Researcher: A tryptophan lies among the strands of this site, which belongs to a YwqK family antitoxin from Verrucomicrobiaceae.

The target sequence is: MKQLLLATLTVLMMLTSCSKPKEVDYAKLKMVNNLLSDPDTKKPFTGISRDFHPDGKLKSEFPIKDGVFHGTVKEWYANGKPYAETEWVNGERTGRNMEWKESGEPYQERVYDKDRIVSEKKF

The starting binder, a nanobody, is: QVKLQQSGGGLVQPGGSLRLSCAASESISDFYSLGWYRQAPGNQRELVATIFGERYIKYADSVKGRFTISRDNAKNTVYLQMNNLEPGDTAVYYCNLDIGVGGEPYEDYWGQGTQVTVSS

Modelled complex:
Amino acid sequence: MKQLLLATLTVLMMLTSCSKPKEVDYAKLKMVNNLLSDPDTKKPFTGISRDFHPDGKLKSEFPIKDGVFHGTVKEWYANGKPYAETEWVNGERTGRNMEWKESGEPYQERVYDKDRIVSEKKF
Amino acid sequence: QVKLQQSGGGLVQPGGSLRLSCAASESISDFYSLGWYRQAPGNQRELVATIFGERYIKYADSVKGRFTISRDNAKNTVYLQMNNLEPGDTAVYYCNLDIGVGGEPYEDYWGQGTQVTVSS
Repeated sequence: MKQLLLATLTVLMMLTSCSKPKEVDYAKLKMVNNLLSDPDTKKPFTGISRDFHPDGKLKSEFPIKDGVFHGTVKEWYANGKPYAETEWVNGERTGRNMEWKESGEPYQERVYDKDRIVSEKKF
Repeated sequence: QVKLQQSGGGLVQPGGSLRLSCAASESISDFYSLGWYRQAPGNQRELVATIFGERYIKYADSVKGRFTISRDNAKNTVYLQMNNLEPGDTAVYYCNLDIGVGGEPYEDYWGQGTQVTVSS
């Protein structure tokens, strides 16, 4: 009874969580009028898009809003270590960019203002 | 070190077309930012067009609908097709490639620059 109630509530909460971001493989998105778009509806995509290395490991994670990058883009080497993290606002790099060597050591930090590099530090 | 060799610039009348090429000495088949920047006299270098994450293409507002960025991985070359050129497009154009290779430091690579002049 208690575990069945808990399982029912968990299922209902998952079913009522309609605000969960859409997810799509990056390879399926199309550029339509300079916007990353659903290939079937041709409408700009909003959600999380992921790309993968040939071995199936996560390569990139792209937060997308209205067909442009918006949020933190994350990228990984094939060995699973971070490659880059880049802040995007409305399709422009704005904020922090951090890059690592394949060894996992920090390589470079940049700050962007609308795709302009305004500061840079190499480690 | 990756070396970038640019070609295709020159003098053109308004409304004309040019195609810029940027040939890399190494493979560009790993996806990263592949882009074109320009710098007019007295200005900072600005983004013109970029391919990021293979499929994300961004253009500067001033060139949308007139310029097209593309790549040919077999030739290790990035292109900028420039149509309907205007005097305001006059600048030195630079290609920039962020080529992610395993075991290598992550670096920007810049071409030598090519002059584009649109007569007024």

Numbering runs sequentially along each chain, with no antibody scheme. How are swaps in the binder judged?

Modeller: Structures and outcomes alike are computed, not measured, with each effect coming from a comparison of predicted interfaces. Each design is compared with the parent, the best so far. Initially, CDR2 lies against that tryptophan, target W88, while CDR3 reaches target Y107 and R110.

Researcher: Is the F31R/Y32V/F52I design likely to gain or lose affinity?

Modeller: Likely to lose a great deal. Binder F31 has no stable contact, but Y32 rests on target E75 and Y83, and F52 on target F69, V73 and W88. The variant cannot be placed reliably. Losing two contacting rings is a plausible cause, though no swap is isolated. The parent stays.

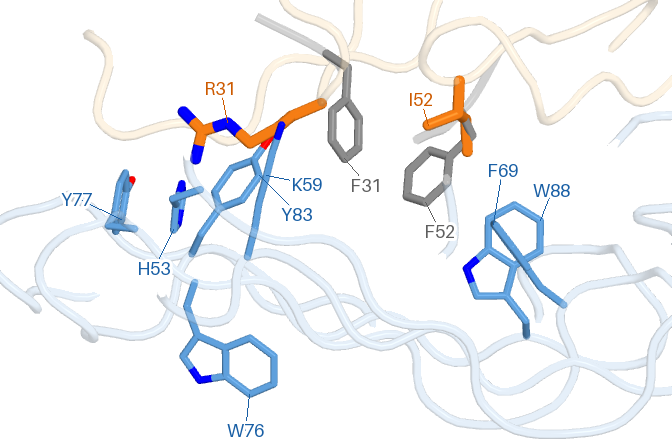
F31R and F52I near target F69, Y83 and W88, with old side chains gray, new ones orange and target residues blue. These views use one predicted model apiece and draw its polar contacts as dashes; the text counts only contacts that most of the models share.

Researcher: Can Y56F be regarded as beneficial?

Modeller: No, it is predicted to be detrimental and is dropped. In CDR2, Y56 nestles against target L36, V68, F69 and W88 and hydrogen-bonds to the backbone of target G91. Phenylalanine keeps the ring but lacks the hydroxyl for that bond. This may explain the loss, although the variant's position is uncertain.

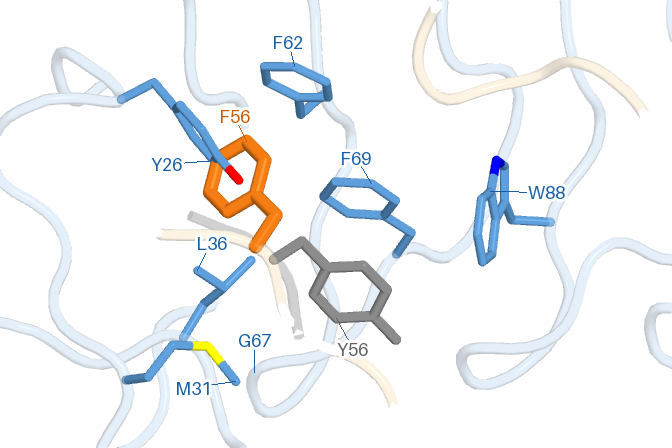
Y56F laid onto the parent's pose, among target L36, F69 and W88.

Researcher: Does I57M/D98Y/Y106R weaken binding?

Modeller: No, predicted binding strengthens, and this becomes the parent. In CDR3, Y106 leaned on target Y107, whereas R106 forms salt bridges with target E75 and E99 and meets Y83. Binder D98 had no lasting partner, while Y98 hydrogen-bonds to target E99 and Q108. Binder position 57 only grazes the target either way.

The pose shifts too, pairing binder E107 with target K122 and parting binder E54 from the like-charged target D51. Better charge matching probably helps, but no single swap can take the credit.

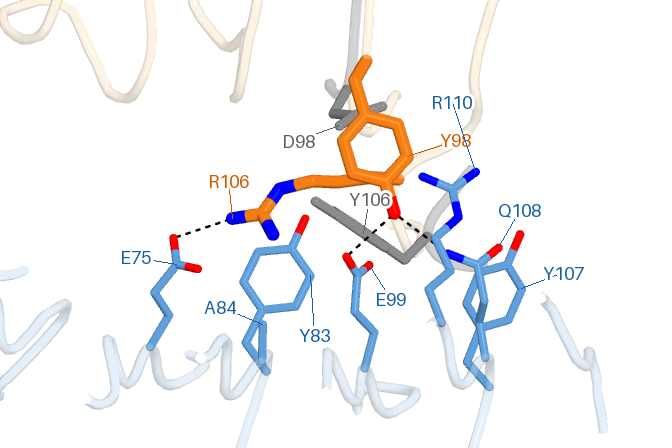
Y106R and D98Y beside target E75, Y83, E99 and Q108.

Researcher: If F52V/K58Y/R106W went in, would the complex be more or less stable?

Modeller: Much less stable in the prediction, so the parent stands. There, binder F52 contacts target W88 and R93, K58 pairs with target E92 and D115, and R106 with target E75 and E99. No dependable pose emerges, perhaps because a ring and two positive charges facing acidic residues vanish together.

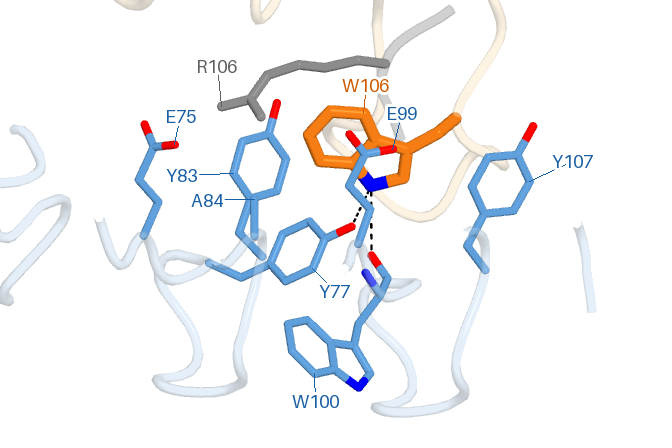
R106W with target E75, Y83 and E99.

Researcher: What consequence does P105S/R106H/D108G have?

Modeller: Modelled binding becomes weaker, and these CDR3 swaps are discarded. P105 sat against target K101 and Y107, whereas serine merely brushes target Y83 and E99. H106 touches target Y107 but lacks arginine's salt bridges, and G108 gives up the bridge to target R110. The pose moves, and the lost charge pairs are a likely cost.

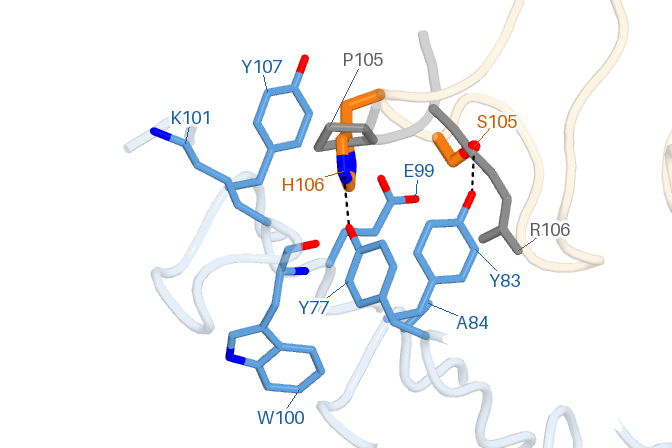
R106H and P105S near target Y83, E99, K101 and Y107.

Researcher: Is it true that E107I would leave binding unaffected?

Modeller: No, binding is expected to drop sharply, so the glutamate stays. Binder E107 hydrogen-bonds to target Y107 and forms a salt bridge with target K122. Isoleucine's side chain can do neither, and the variant finds no convincing placement, suggesting that these polar contacts help anchor CDR3.

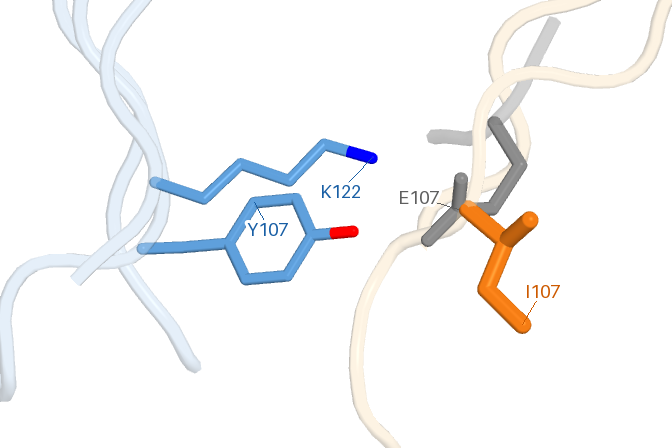
E107I beside target Y107 and K122.

Researcher: Is F52K/G103A/R106F likely to gain or lose affinity?

Modeller: Likely to lose heavily, so the parent remains. Binder G103 only skims target Y77 and E102, but the other swaps remove the ring against target W88 and the charge facing target E75 and E99. Those look like the costlier changes, though the pose is too uncertain to show new contacts.

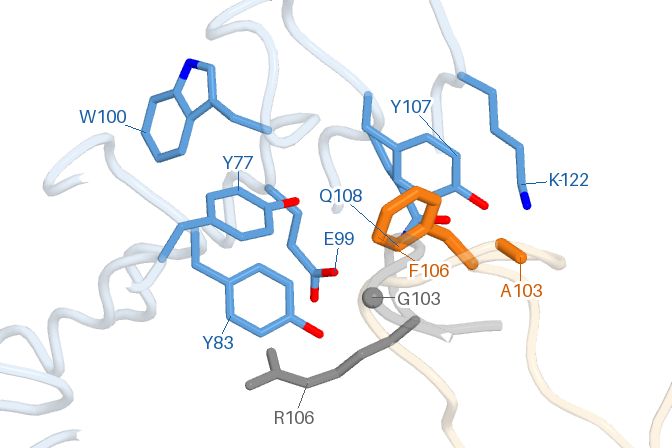
R106F and G103A laid onto the parent's pose, near target Y77, Y83 and E99.

Researcher: Does G53F count as beneficial for engaging the target?

Modeller: Yes, the predicted benefit is large, and it is carried forward. This CDR2 glycine hardly reached target Y26. Phenylalanine makes a backbone hydrogen bond to it and fits against target Y26, F62, F69, V73 and E75. The ring apparently fills a largely hydrophobic hollow that glycine left empty. Elsewhere, binder D30 gains a salt bridge with target K59.

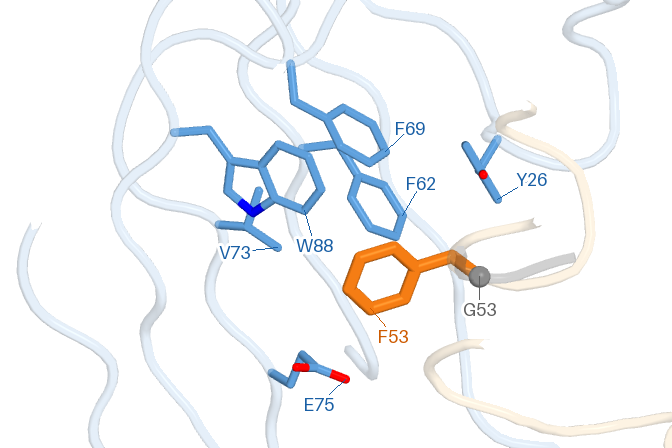
G53F among target Y26, F62, F69, V73 and E75.

Researcher: Does R55K weaken binding?

Modeller: No, computed binding looks about the same, and the parent keeps arginine. In CDR2, R55 hydrogen-bonds to the backbone of target A27 and L29. Lysine preserves those bonds, adds one to target Y26, and trades packing against target A27 for L36. Either positive group seems to suit this stretch of backbone.

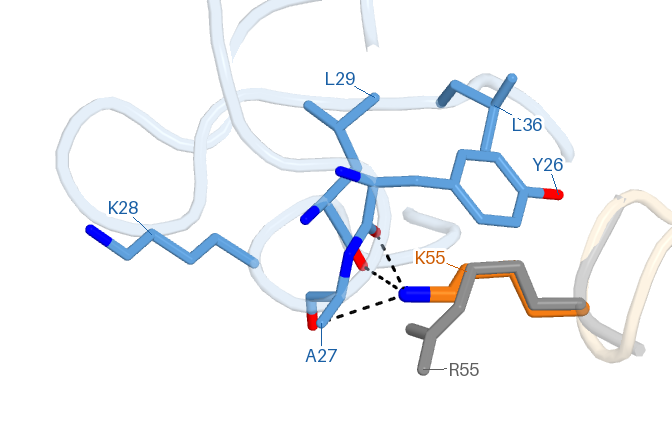
R55K alongside target Y26, A27, L29 and L36.

Researcher: With Y32F/Y56G/Y59W, would the complex be more or less stable?

Modeller: Less stable, as modelled, so none is kept. Binder position 32 goes from glancing contacts to resting on target R93, and W59 adds a hydrogen bond to its existing partner, target N34. But G56 offers only a backbone bond to target Y26, where tyrosine covered target M31, L36, V68, F69 and W88. Uncovering that hydrophobic patch probably outweighs the gains.

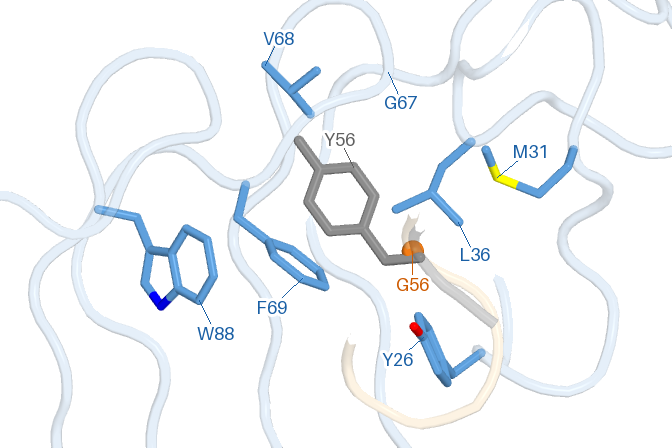
Y56G with target M31, L36, V68, F69 and W88.

Researcher: What does P105T do to binding?

Modeller: Essentially nothing is predicted to change, and proline stays. Threonine lies against target K101 and Y107 just as proline does, so this CDR3 position may need only a compact side chain that reaches both.

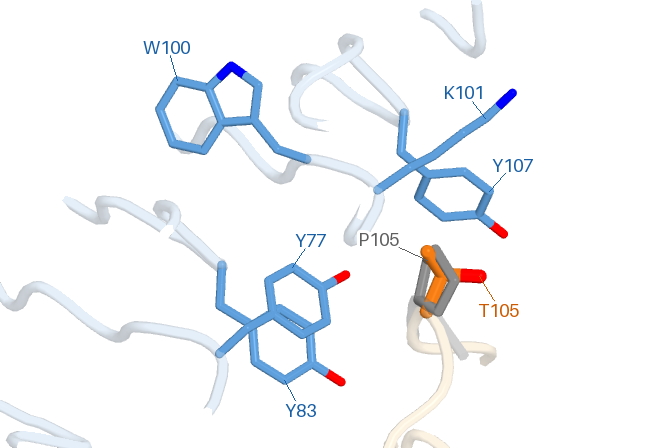
P105T beside target K101 and Y107.

Researcher: Would Y32K/R55K/R106Y leave binding unaffected?

Modeller: No, predicted binding rises, making this the parent. In CDR1, the loosely engaged Y32 becomes a lysine that bridges to target E75 and E99, formerly the partners of binder R106. The restored Y106 hydrogen-bonds to target E75 and lies against E75, Y83 and E99. Binder K55 repeats its backbone bonds.

Since R55K alone was neutral, the gain plausibly comes from the other two, with lysine supplying the charge and tyrosine the packing.

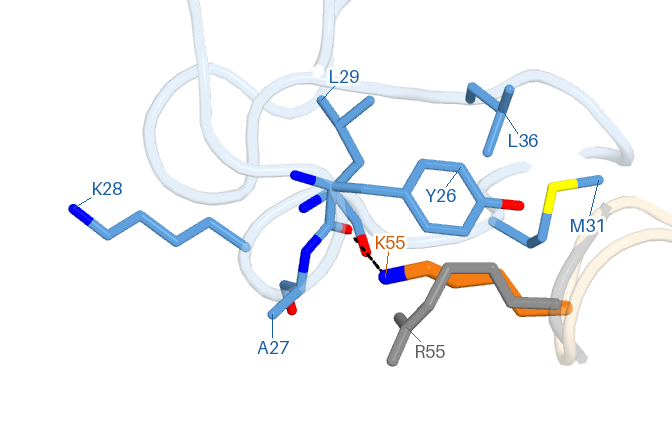
R55K near target Y26, A27, L29 and L36.

Researcher: Should Y59V/Y106F/D108Q gain or lose affinity?

Modeller: It is expected to lose affinity and is set aside. Binder V59 loses touch with target N34, and Q108 forfeits the salt bridge to target R110. Binder F106 spreads over target Y83, E99, W100, K101 and Y107 but cannot hydrogen-bond to E75. The new packing seemingly fails to repay these losses.

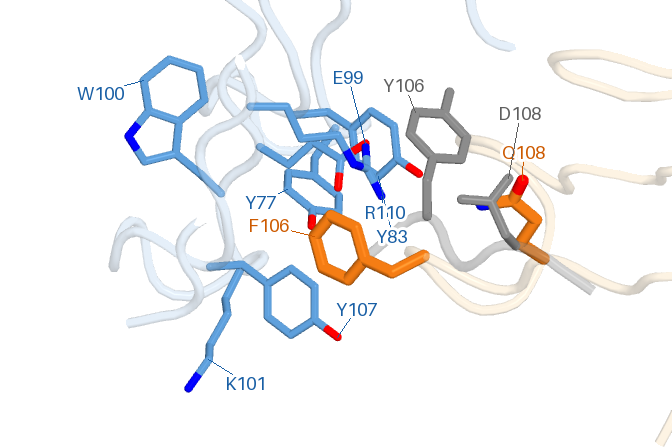
Y106F and D108Q with target Y83, E99, Y107 and R110.

Researcher: Can F52L/F53Y/Y106D be considered beneficial?

Modeller: No, it is modelled as detrimental, and the parent holds. Binder L52 keeps target W88 but loses R93, while Y53 retains phenylalanine's contacts and adds target W88. Binder D106 loses all of tyrosine's partners. A negative charge near target E75 and E99 is the likeliest problem, though it is not tested alone.

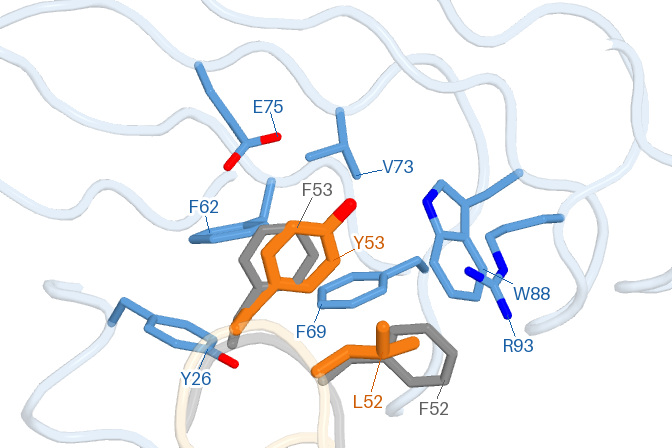
F53Y and F52L among target Y26, F69, W88 and R93.

Researcher: Does K55I/P105Y/Y106R weaken binding?

Modeller: Yes, it is predicted to, so the parent is retained. Binder I55 touches target Y26, L29 and L36 without lysine's hydrogen bonds, and Y105 loses proline's contacts. Binder R106 trades its bond to target E75 for a salt bridge with E99 and hydrogen bonds to Y77 and nearby backbone. It remains well engaged, so the losses at 55 and 105 may matter more.

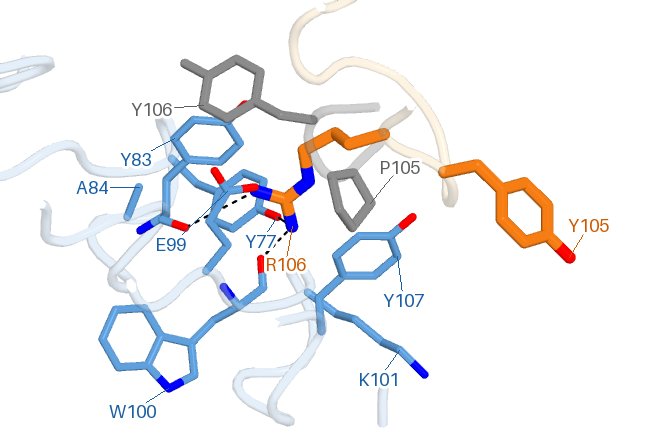
Y106R and P105Y near target Y77, Y83, E99 and Y107.

Researcher: Which design is best overall?

Modeller: The one carrying Y32K/G53F/R55K/I57M/D98Y, with position 106 back to tyrosine. It is predicted to bind far better than the start, with a confidently modelled interface.

Its sequence is: QVKLQQSGGGLVQPGGSLRLSCAASESISDFKSLGWYRQAPGNQRELVATIFFEKYMKYADSVKGRFTISRDNAKNTVYLQMNNLEPGDTAVYYCNLYIGVGGEPYEDYWGQGTQVTVSS

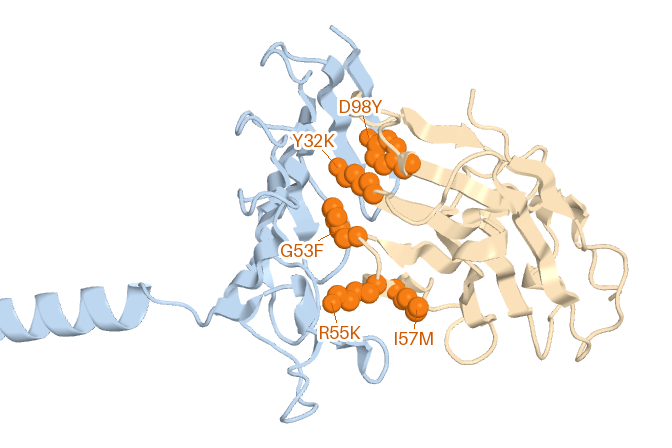
The final complex, with the target pale blue, the binder pale orange and side chains that differ from the start as orange spheres.

Researcher: What does this target want from a binder?

Modeller: The predictions favor aromatic CDR2 side chains on the hydrophobic surface around target F69 and W88. Binder F53 gives the clearest single gain, and position 56 prefers tyrosine, hydroxyl included. Binder F52 looks worth keeping, although it was only replaced alongside other swaps. At binder 55, lysine or arginine serves to bond with the target's backbone.

They also favor complementary charge. Target E75 and E99 suit a positive partner, best supplied here by binder K32 with Y106 alongside. Target K122 and R110 suit the binder's acidic E107 and D108, with firmer evidence for E107. Binder 105 accepts proline or threonine.

The changes to avoid, by these predictions, are stripping rings from CDR2, removing those CDR3 acids and, more tentatively, putting an acid at binder 106.